# Nanobody variants against small, acid-soluble spore protein H

The target is small, acid-soluble spore protein H from Bacillales.

Target sequence: MNTQRAKEIAESPRMIHVTYNGMPIFIQHVDEEQDMARIYPLDNPEHEQEVPVRQLKEENKEHF

Starting nanobody (VHH), numbered sequentially like the target: AVQLQASGGGFVQPGGSLRLSCAASGFTVYIYTMGWFRQAPGKEREFVSAIRAKVYGTYYADSVKGRFTISRDNSKNTVYLQMNSLRAEDTATYYCAAVKYDPGEVLDPDEYDYWGQGTQVTVSS

The two are predicted to dock like this:
Amino acid sequence: MNTQRAKEIAESPRMIHVTYNGMPIFIQHVDEEQDMARIYPLDNPEHEQEVPVRQLKEENKEHF
Amino acid sequence: AVQLQASGGGFVQPGGSLRLSCAASGFTVYIYTMGWFRQAPGKEREFVSAIRAKVYGTYYADSVKGRFTISRDNSKNTVYLQMNSLRAEDTATYYCAAVKYDPGEVLDPDEYDYWGQGTQVTVSS
Repeated sequence: MNTQRAKEIAESPRMIHVTYNGMPIFIQHVDEEQDMARIYPLDNPEHEQEVPVRQLKEENKEHF
Repeated sequence: AVQLQASGGGFVQPGGSLRLSCAASGFTVYIYTMGWFRQAPGKEREFVSAIRAKVYGTYYADSVKGRFTISRDNSKNTVYLQMNSLRAEDTATYYCAAVKYDPGEVLDPDEYDYWGQGTQVTVSS
């Protein structure tokens, strides 16, 4: 996804479904200058990592 | 045991200010989303404000934006709600609530697992 969309998702009060390499994650913060996001897996929230925003995928709500 | 203790309510005239406190025990507020909700007698509980885990975001009901400010003091394990420019319609019992990490919907009281007893705020001329 692009960085602007990732920032909109991170700021939303509703959790929007996002995956990183197929893993459901939460976007905590987006660094717009670096195009990086701080994320954590939904099933393992202690494992925060920073990843390139373009490796994140927004999943459509119409599935699953 | 997990407990939330809300305090700081009272009587205030319209236009006045109050600061509510929500002291937590049994968990660290830093990794919890903390929310404030209010309920007037005979009415449904409504969302007021929330602060996400690790201070990544704050949220306000439209009716309180610009008048209320949520904050967190990790050294005291406490969340605050500064209420300015109070109106008669703000009269309610105010409850703090908590959920670990981030809820699916910040505004939804059903997403919060722990609740305090509440503190009464009365705004009357």

Nothing here is measured: the structures and the binding effects are all computational predictions.

## 1. R52Y/G104Y

Per the model, binding after R52Y/G104Y drops far below that of the starting design, which remains the template (the best design so far, on which each candidate is built). In the template, R52 in CDR2 hydrogen-bonds to the backbone of target S12 and P13 and rests against F26. G104 in CDR3 makes a backbone-to-backbone hydrogen bond with target M15. The candidate cannot be placed reliably on the target, so its contacts are unknown, and neither tyrosine can be blamed individually.

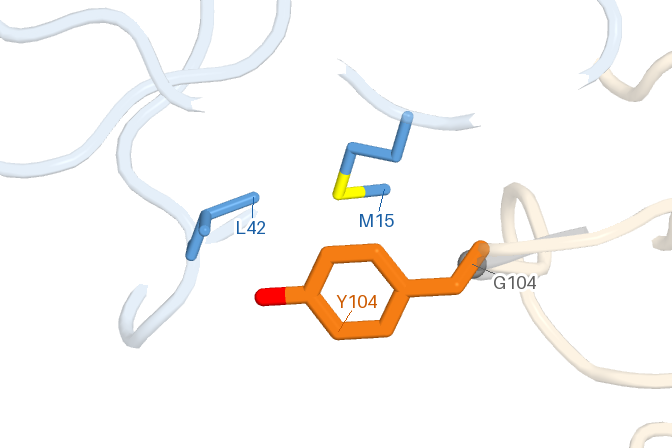
G104Y laid onto the earlier design's pose, with the old residue in gray, the new side chain in orange, and target M15 and L42 in blue. Throughout, dashed lines are the polar contacts of just the one model drawn; the text follows the consensus of the predictions, so the two can differ.

## 2. Y56R

The predicted affinity with Y56R trails the template's, so the tyrosine stays. This CDR2 residue lies against target Q28 and H29. Arginine swaps a rigid ring for a flexible, charged chain, but the candidate has no dependable binding geometry, so the contacts leave the cause of the loss open.

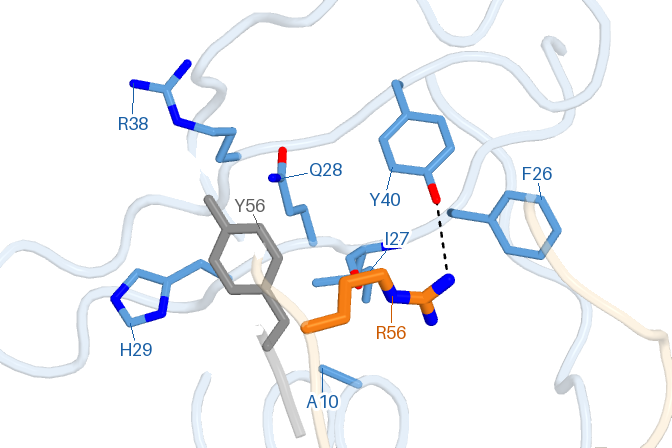
Y56R with nearby target residues, including F26, Q28, H29 and R38.

## 3. Y101L

The Y101L variant is predicted to bind less strongly than the template and is set aside. Y101 in CDR3 sits against P45 in a target loop. Aromatic faces pair well with proline rings, and a smaller, branched leucine may be a poor substitute. That is an inference, since the candidate's position on the target is uncertain.

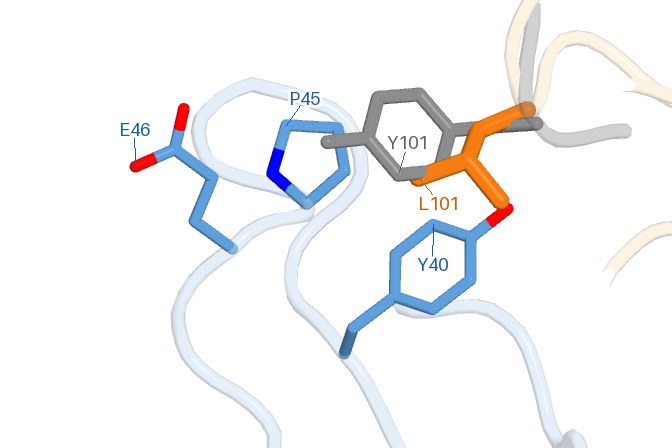
Y101L laid onto the earlier design's pose, beside target Y40, P45 and E46.

## 4. Y101W

Y101W is expected to disfavor complex formation, so the template keeps Y101. Tryptophan could still offer target P45 an aromatic face, yet no convincing arrangement of the complex emerges. Together with the leucine result, this suggests that tyrosine's particular size or its hydroxyl matters, beyond simply being hydrophobic or aromatic.

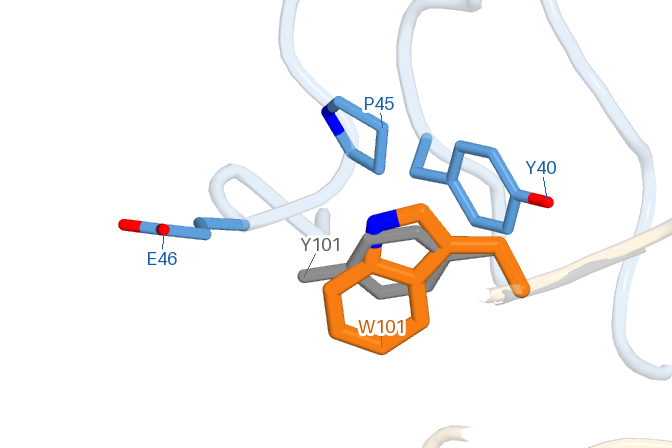
Y101W laid onto the earlier design's pose, beside target Y40, P45 and E46.

## 5. E105V

The binder bearing E105V underperforms the template by a wide margin in the prediction and is dropped. E105 in CDR3 lies along target R14, putting an acidic side chain near a basic one, although no salt bridge is modelled. Valine is short, uncharged and branched close to the backbone, so it plausibly loses both reach and charge complementarity. Its own contacts cannot be assigned with confidence.

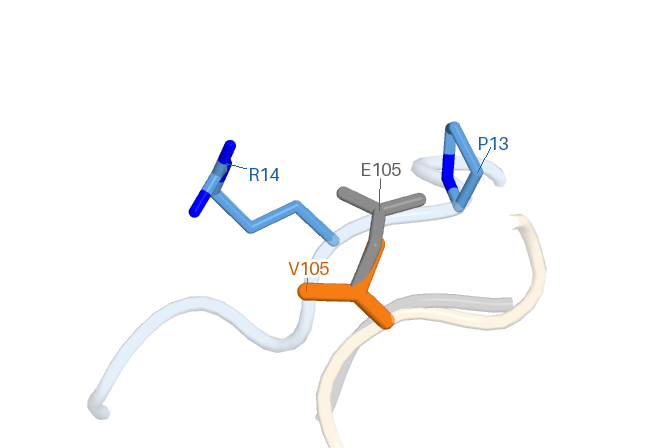
E105V laid onto the earlier design's pose, beside target P13 and R14.

## 6. D102R

D102R leaves the nanobody a weaker predicted binder, and the template is unchanged. D102 in CDR3 touches F26 and hydrogen-bonds to Y40, both on the target's strands. Arginine is much longer and cannot accept a hydrogen bond as a carboxylate does. Without a trustworthy model of this complex, it is unclear whether either difference causes the loss.

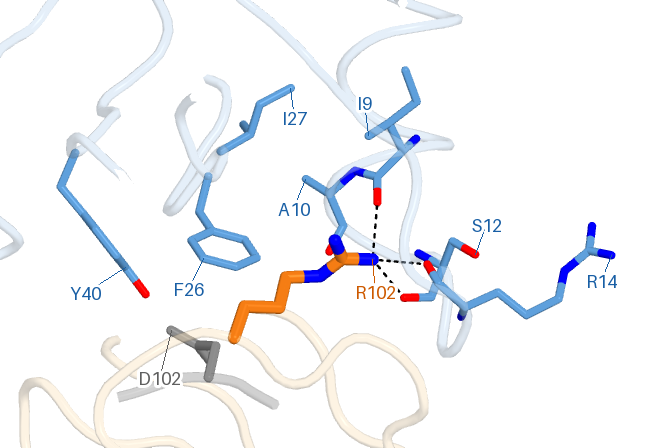
D102R with nearby target residues, including S12, R14, F26 and Y40.

## 7. V106W

Modelled binding falls steeply after V106W, so the template retains valine. V106 in CDR3 both nestles against target P13 and forms a backbone-to-backbone hydrogen bond with it. Such pairing holds the chains close and may leave no room for an indole ring. The candidate has no well-defined placement in which to check that idea.

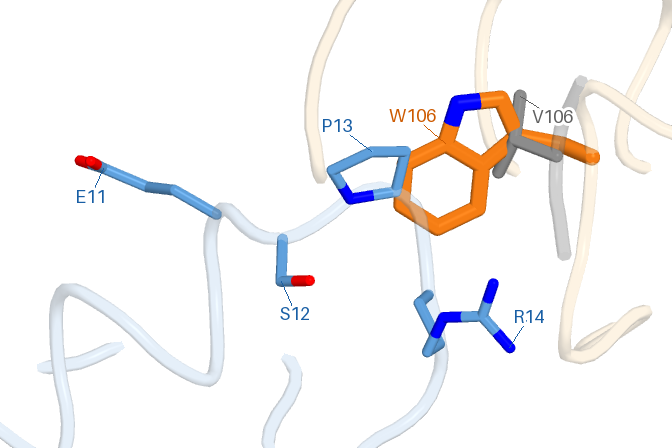
V106W laid onto the earlier design's pose, beside target E11, S12, P13 and R14.

## 8. G104K/E105D

The computed affinity with G104K/E105D exceeds the template's, and this candidate becomes the new template. Binder K104 keeps the backbone hydrogen bond that glycine makes with target M15, and D105 lies against target R14 as glutamate does. The contacts therefore do not explain the gain. Replacing glycine might restrain the CDR3 loop, but this candidate alone cannot separate the two mutations.

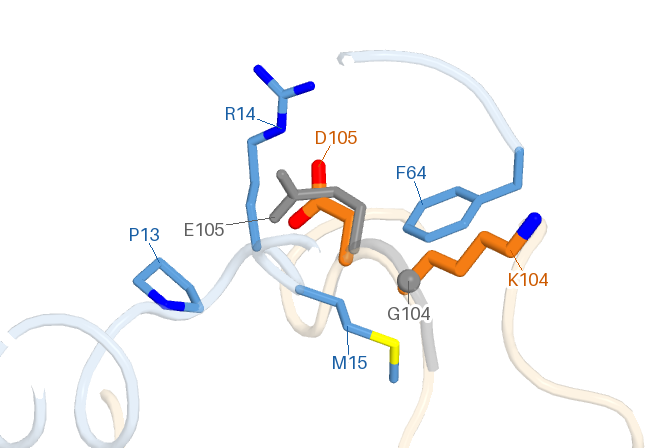
G104K/E105D with target P13, R14, M15 and F64.

## 9. K54H

The K54H variant is predicted to bind far less strongly than the template and is not carried forward. K54 in CDR2 contacts target E48 and forms a salt bridge with it. Histidine is shorter and mostly uncharged at neutral pH, so losing that ion pair is a reasonable explanation, though the candidate's binding mode is unresolved.

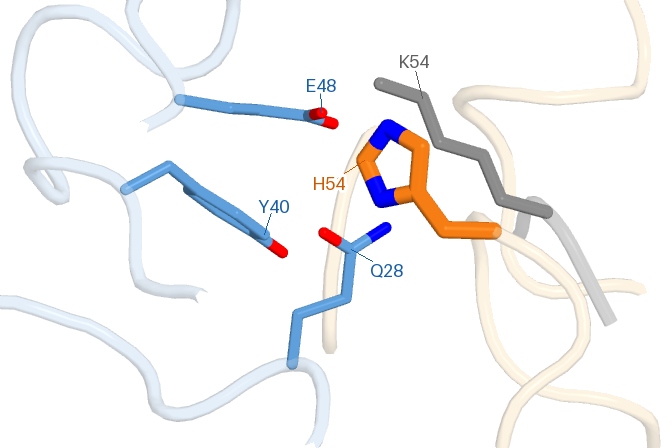
K54H with target Q28, Y40 and E48.

## 10. D105E

D105E is expected to favor complex formation relative to the template, and it is adopted. Both acids lie against target R14, but glutamate's extra methylene may let it follow the long arginine side chain more comfortably.

The template now differs from the start only by G104K, which untangles candidate 8: the lysine supplies that predicted gain, while the aspartate works against it.

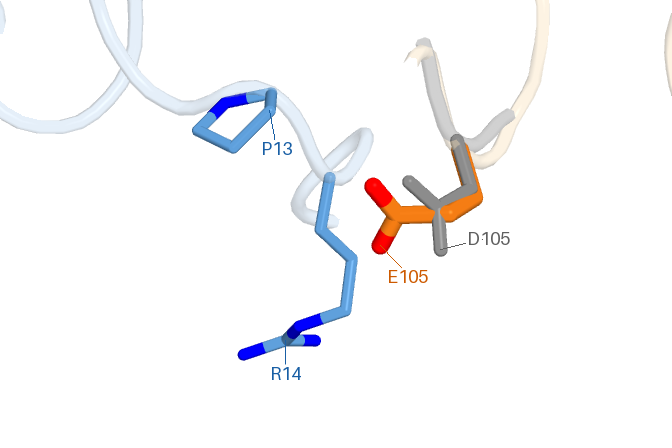
D105E with target P13 and R14.

## 11. E105S

In the model, the binder bearing E105S performs far worse than the template, so E105 stays. Where glutamate rests along target R14, serine only grazes P13 and R14. Valine, aspartate and serine have now all fallen short of glutamate, the uncharged ones by the larger margins. Both length and negative charge seem to count here.

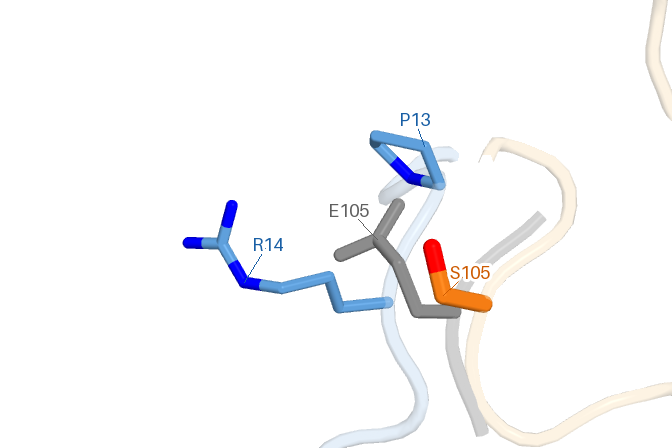
E105S with target P13 and R14.

## 12. K104W

K104W makes the nanobody a much weaker predicted binder than the template and is discarded. Tryptophan preserves the backbone hydrogen bond to target M15 and even adds packing against M15 and L42, so lost contacts do not account for the result. The bulky ring may strain the loop, or lysine's charge may be useful. Extra hydrophobic contact does not guarantee a better design.

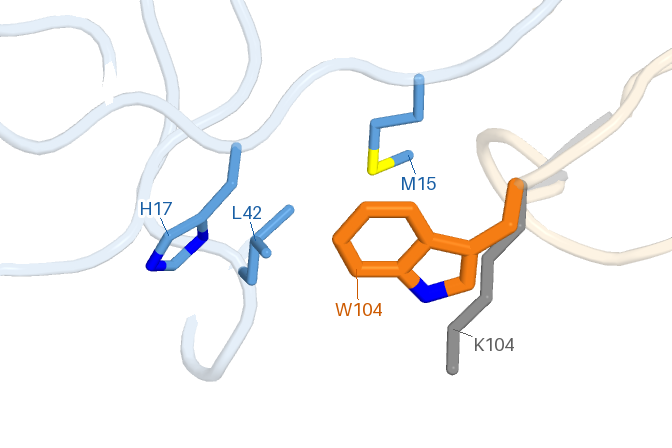
K104W with target M15, H17 and L42.

## 13. G57R

Per the model, binding moves upward after G57R, which joins G104K in the template. G57 in CDR2 has no consistent contact with the target. Arginine reaches the target helix, lies against A10 and E11, and hydrogen-bonds to the backbone of A10 and of Q28 on a strand. A long side chain tipped with hydrogen-bond donors suits backbone carbonyls, and this bridging plausibly explains the gain.

The neighboring contacts shift too: binder V55 now meets target Q28, while binder Y56 lets go of Q28 and H29.

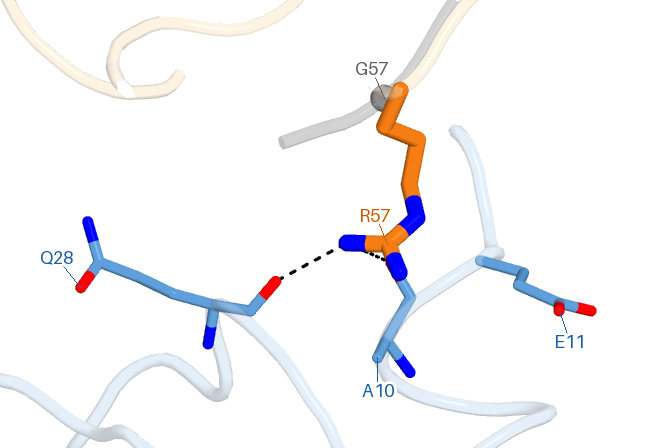
G57R with target A10, E11 and Q28.

## 14. D102R/E105D

The predicted affinity with D102R/E105D roughly equals the template's, and neither mutation is kept. Binder R102 gives up aspartate's hydrogen bond to target Y40 but spreads across M15, F26, Y40 and L42 and hydrogen-bonds to the L42 backbone. Binder D105 stays against target R14, and binder K54 gains a hydrogen bond to the backbone of target P45.

Each substitution is unfavorable in an earlier background (candidates 6 and 10), so the tie suggests that context matters. The arginine's new contacts may offset the shorter acid, but neither mutation is tested alone on this template.

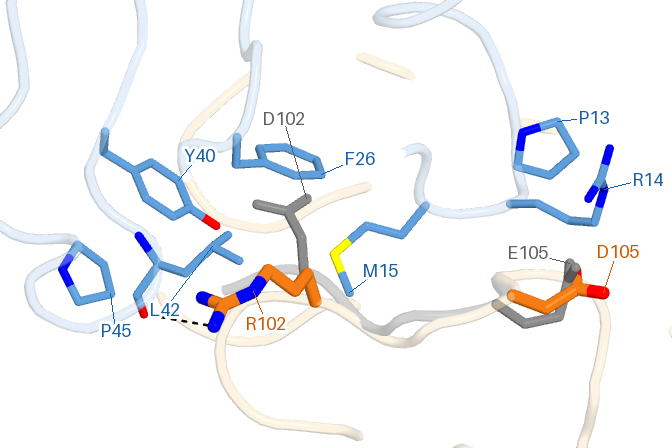
D102R/E105D with target residues including R14, M15, F26, Y40 and L42.

## 15. D102A/L107S

The D102A/L107S variant is expected to bind much less strongly, leaving the template as it is. Binder A102 still touches target F26 but loses the hydrogen bond to Y40. Further along CDR3, serine gives up L107's hydrophobic contact with target P13. Binder K104 also loses a contact with target F64 that the current template has. Binder K54 again bonds to the target P45 backbone, evidently without making up the difference. Either mutation, or both, could drive the drop.

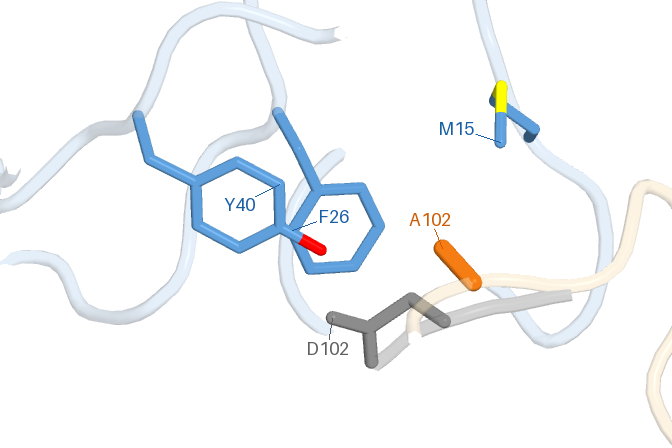
D102A with target M15, F26 and Y40.

## 16. Y59M

Y59M is computed to strongly disfavor complex formation, so the template keeps tyrosine. Y59 in CDR2 covers target E11, S12 and P13, where the helix runs into a loop, and hydrogen-bonds to the backbone of E11 and S12. Methionine retains only the P13 contact. It has neither the broad ring nor the hydroxyl, and this stretch of the target appears to reward that combination.

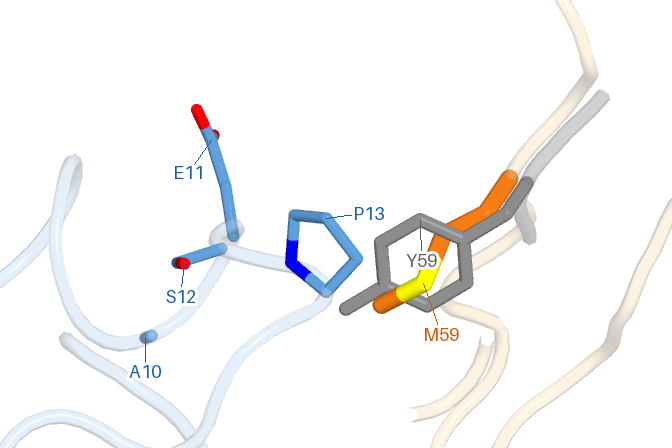
Y59M with target A10, E11, S12 and P13.

## 17. R52I/D102F

The binder bearing R52I/D102F falls far behind the template in predicted binding and is not retained. Binder I52 loses arginine's hydrogen bond to the target S12 backbone and scarcely reaches F26. Binder F102 covers target M15, F26, Y40 and L42 but lacks the hydrogen bond to Y40. Elsewhere, binder K54 gains the bond to the target P45 backbone while losing its packing against E48, and binder R57 no longer rests on target E11.

Trading polar anchors for hydrophobic surface seems costly, although the two mutations cannot be separated.

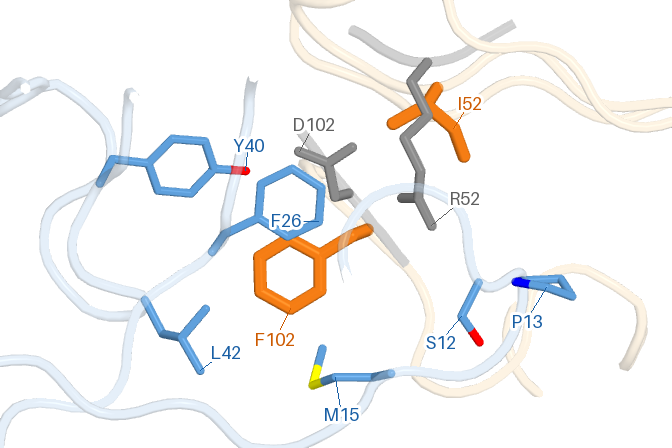
R52I/D102F with target S12, P13, M15, F26, Y40 and L42.

## The resulting design and the target's preferences

The best design overall is candidate 13, which carries G57R/G104K. It is predicted to bind far better than the start, and its interface is modelled with confidence.

Its sequence: AVQLQASGGGFVQPGGSLRLSCAASGFTVYIYTMGWFRQAPGKEREFVSAIRAKVYRTYYADSVKGRFTISRDNSKNTVYLQMNSLRAEDTATYYCAAVKYDPKEVLDPDEYDYWGQGTQVTVSS

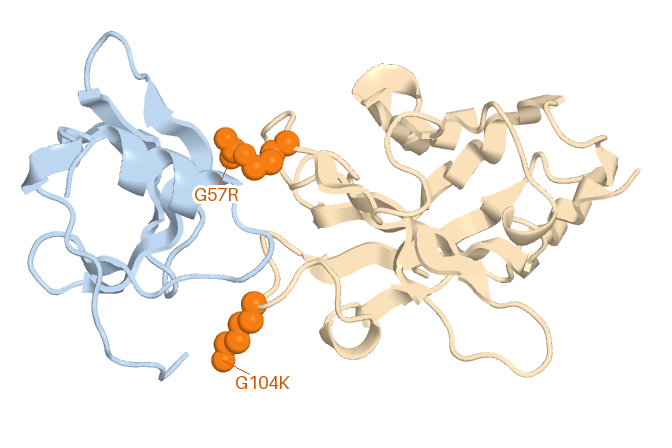
The whole final complex, with the target in pale blue, the binder in pale orange, and the side chains introduced by G57R/G104K as orange spheres.

The predictions favor a CDR3 that pairs its backbone with the target's P13 to M15 loop through binder positions 104 and 106. Lysine does better than glycine or tryptophan at 104, and compact valine does much better than tryptophan at 106. Position 105 wants a long acidic side chain beside target R14, and 101 prefers tyrosine against target P45. Binder L107 adds hydrophobic cover for target P13, though its contribution is never isolated. At 102, aspartate bonded to target Y40 is the best-supported choice, with arginine tolerated in one combination.

In CDR2, the predictions favor long side chains with polar tips: R57 and Y59 to reach the target's backbone, and K54 to pair with target E48. Binder R52 also bonds to the target's backbone and looks worth keeping, since both candidates that replace it fare far worse, albeit each with a second mutation. Tyrosine is preferred to arginine at 56, at least in the starting background.

The changes to avoid, as modelled, are tryptophan at 101, 104 or 106, a shorter or uncharged residue at 105, and giving up the charge at 54 or the hydrogen-bonding ring at 59.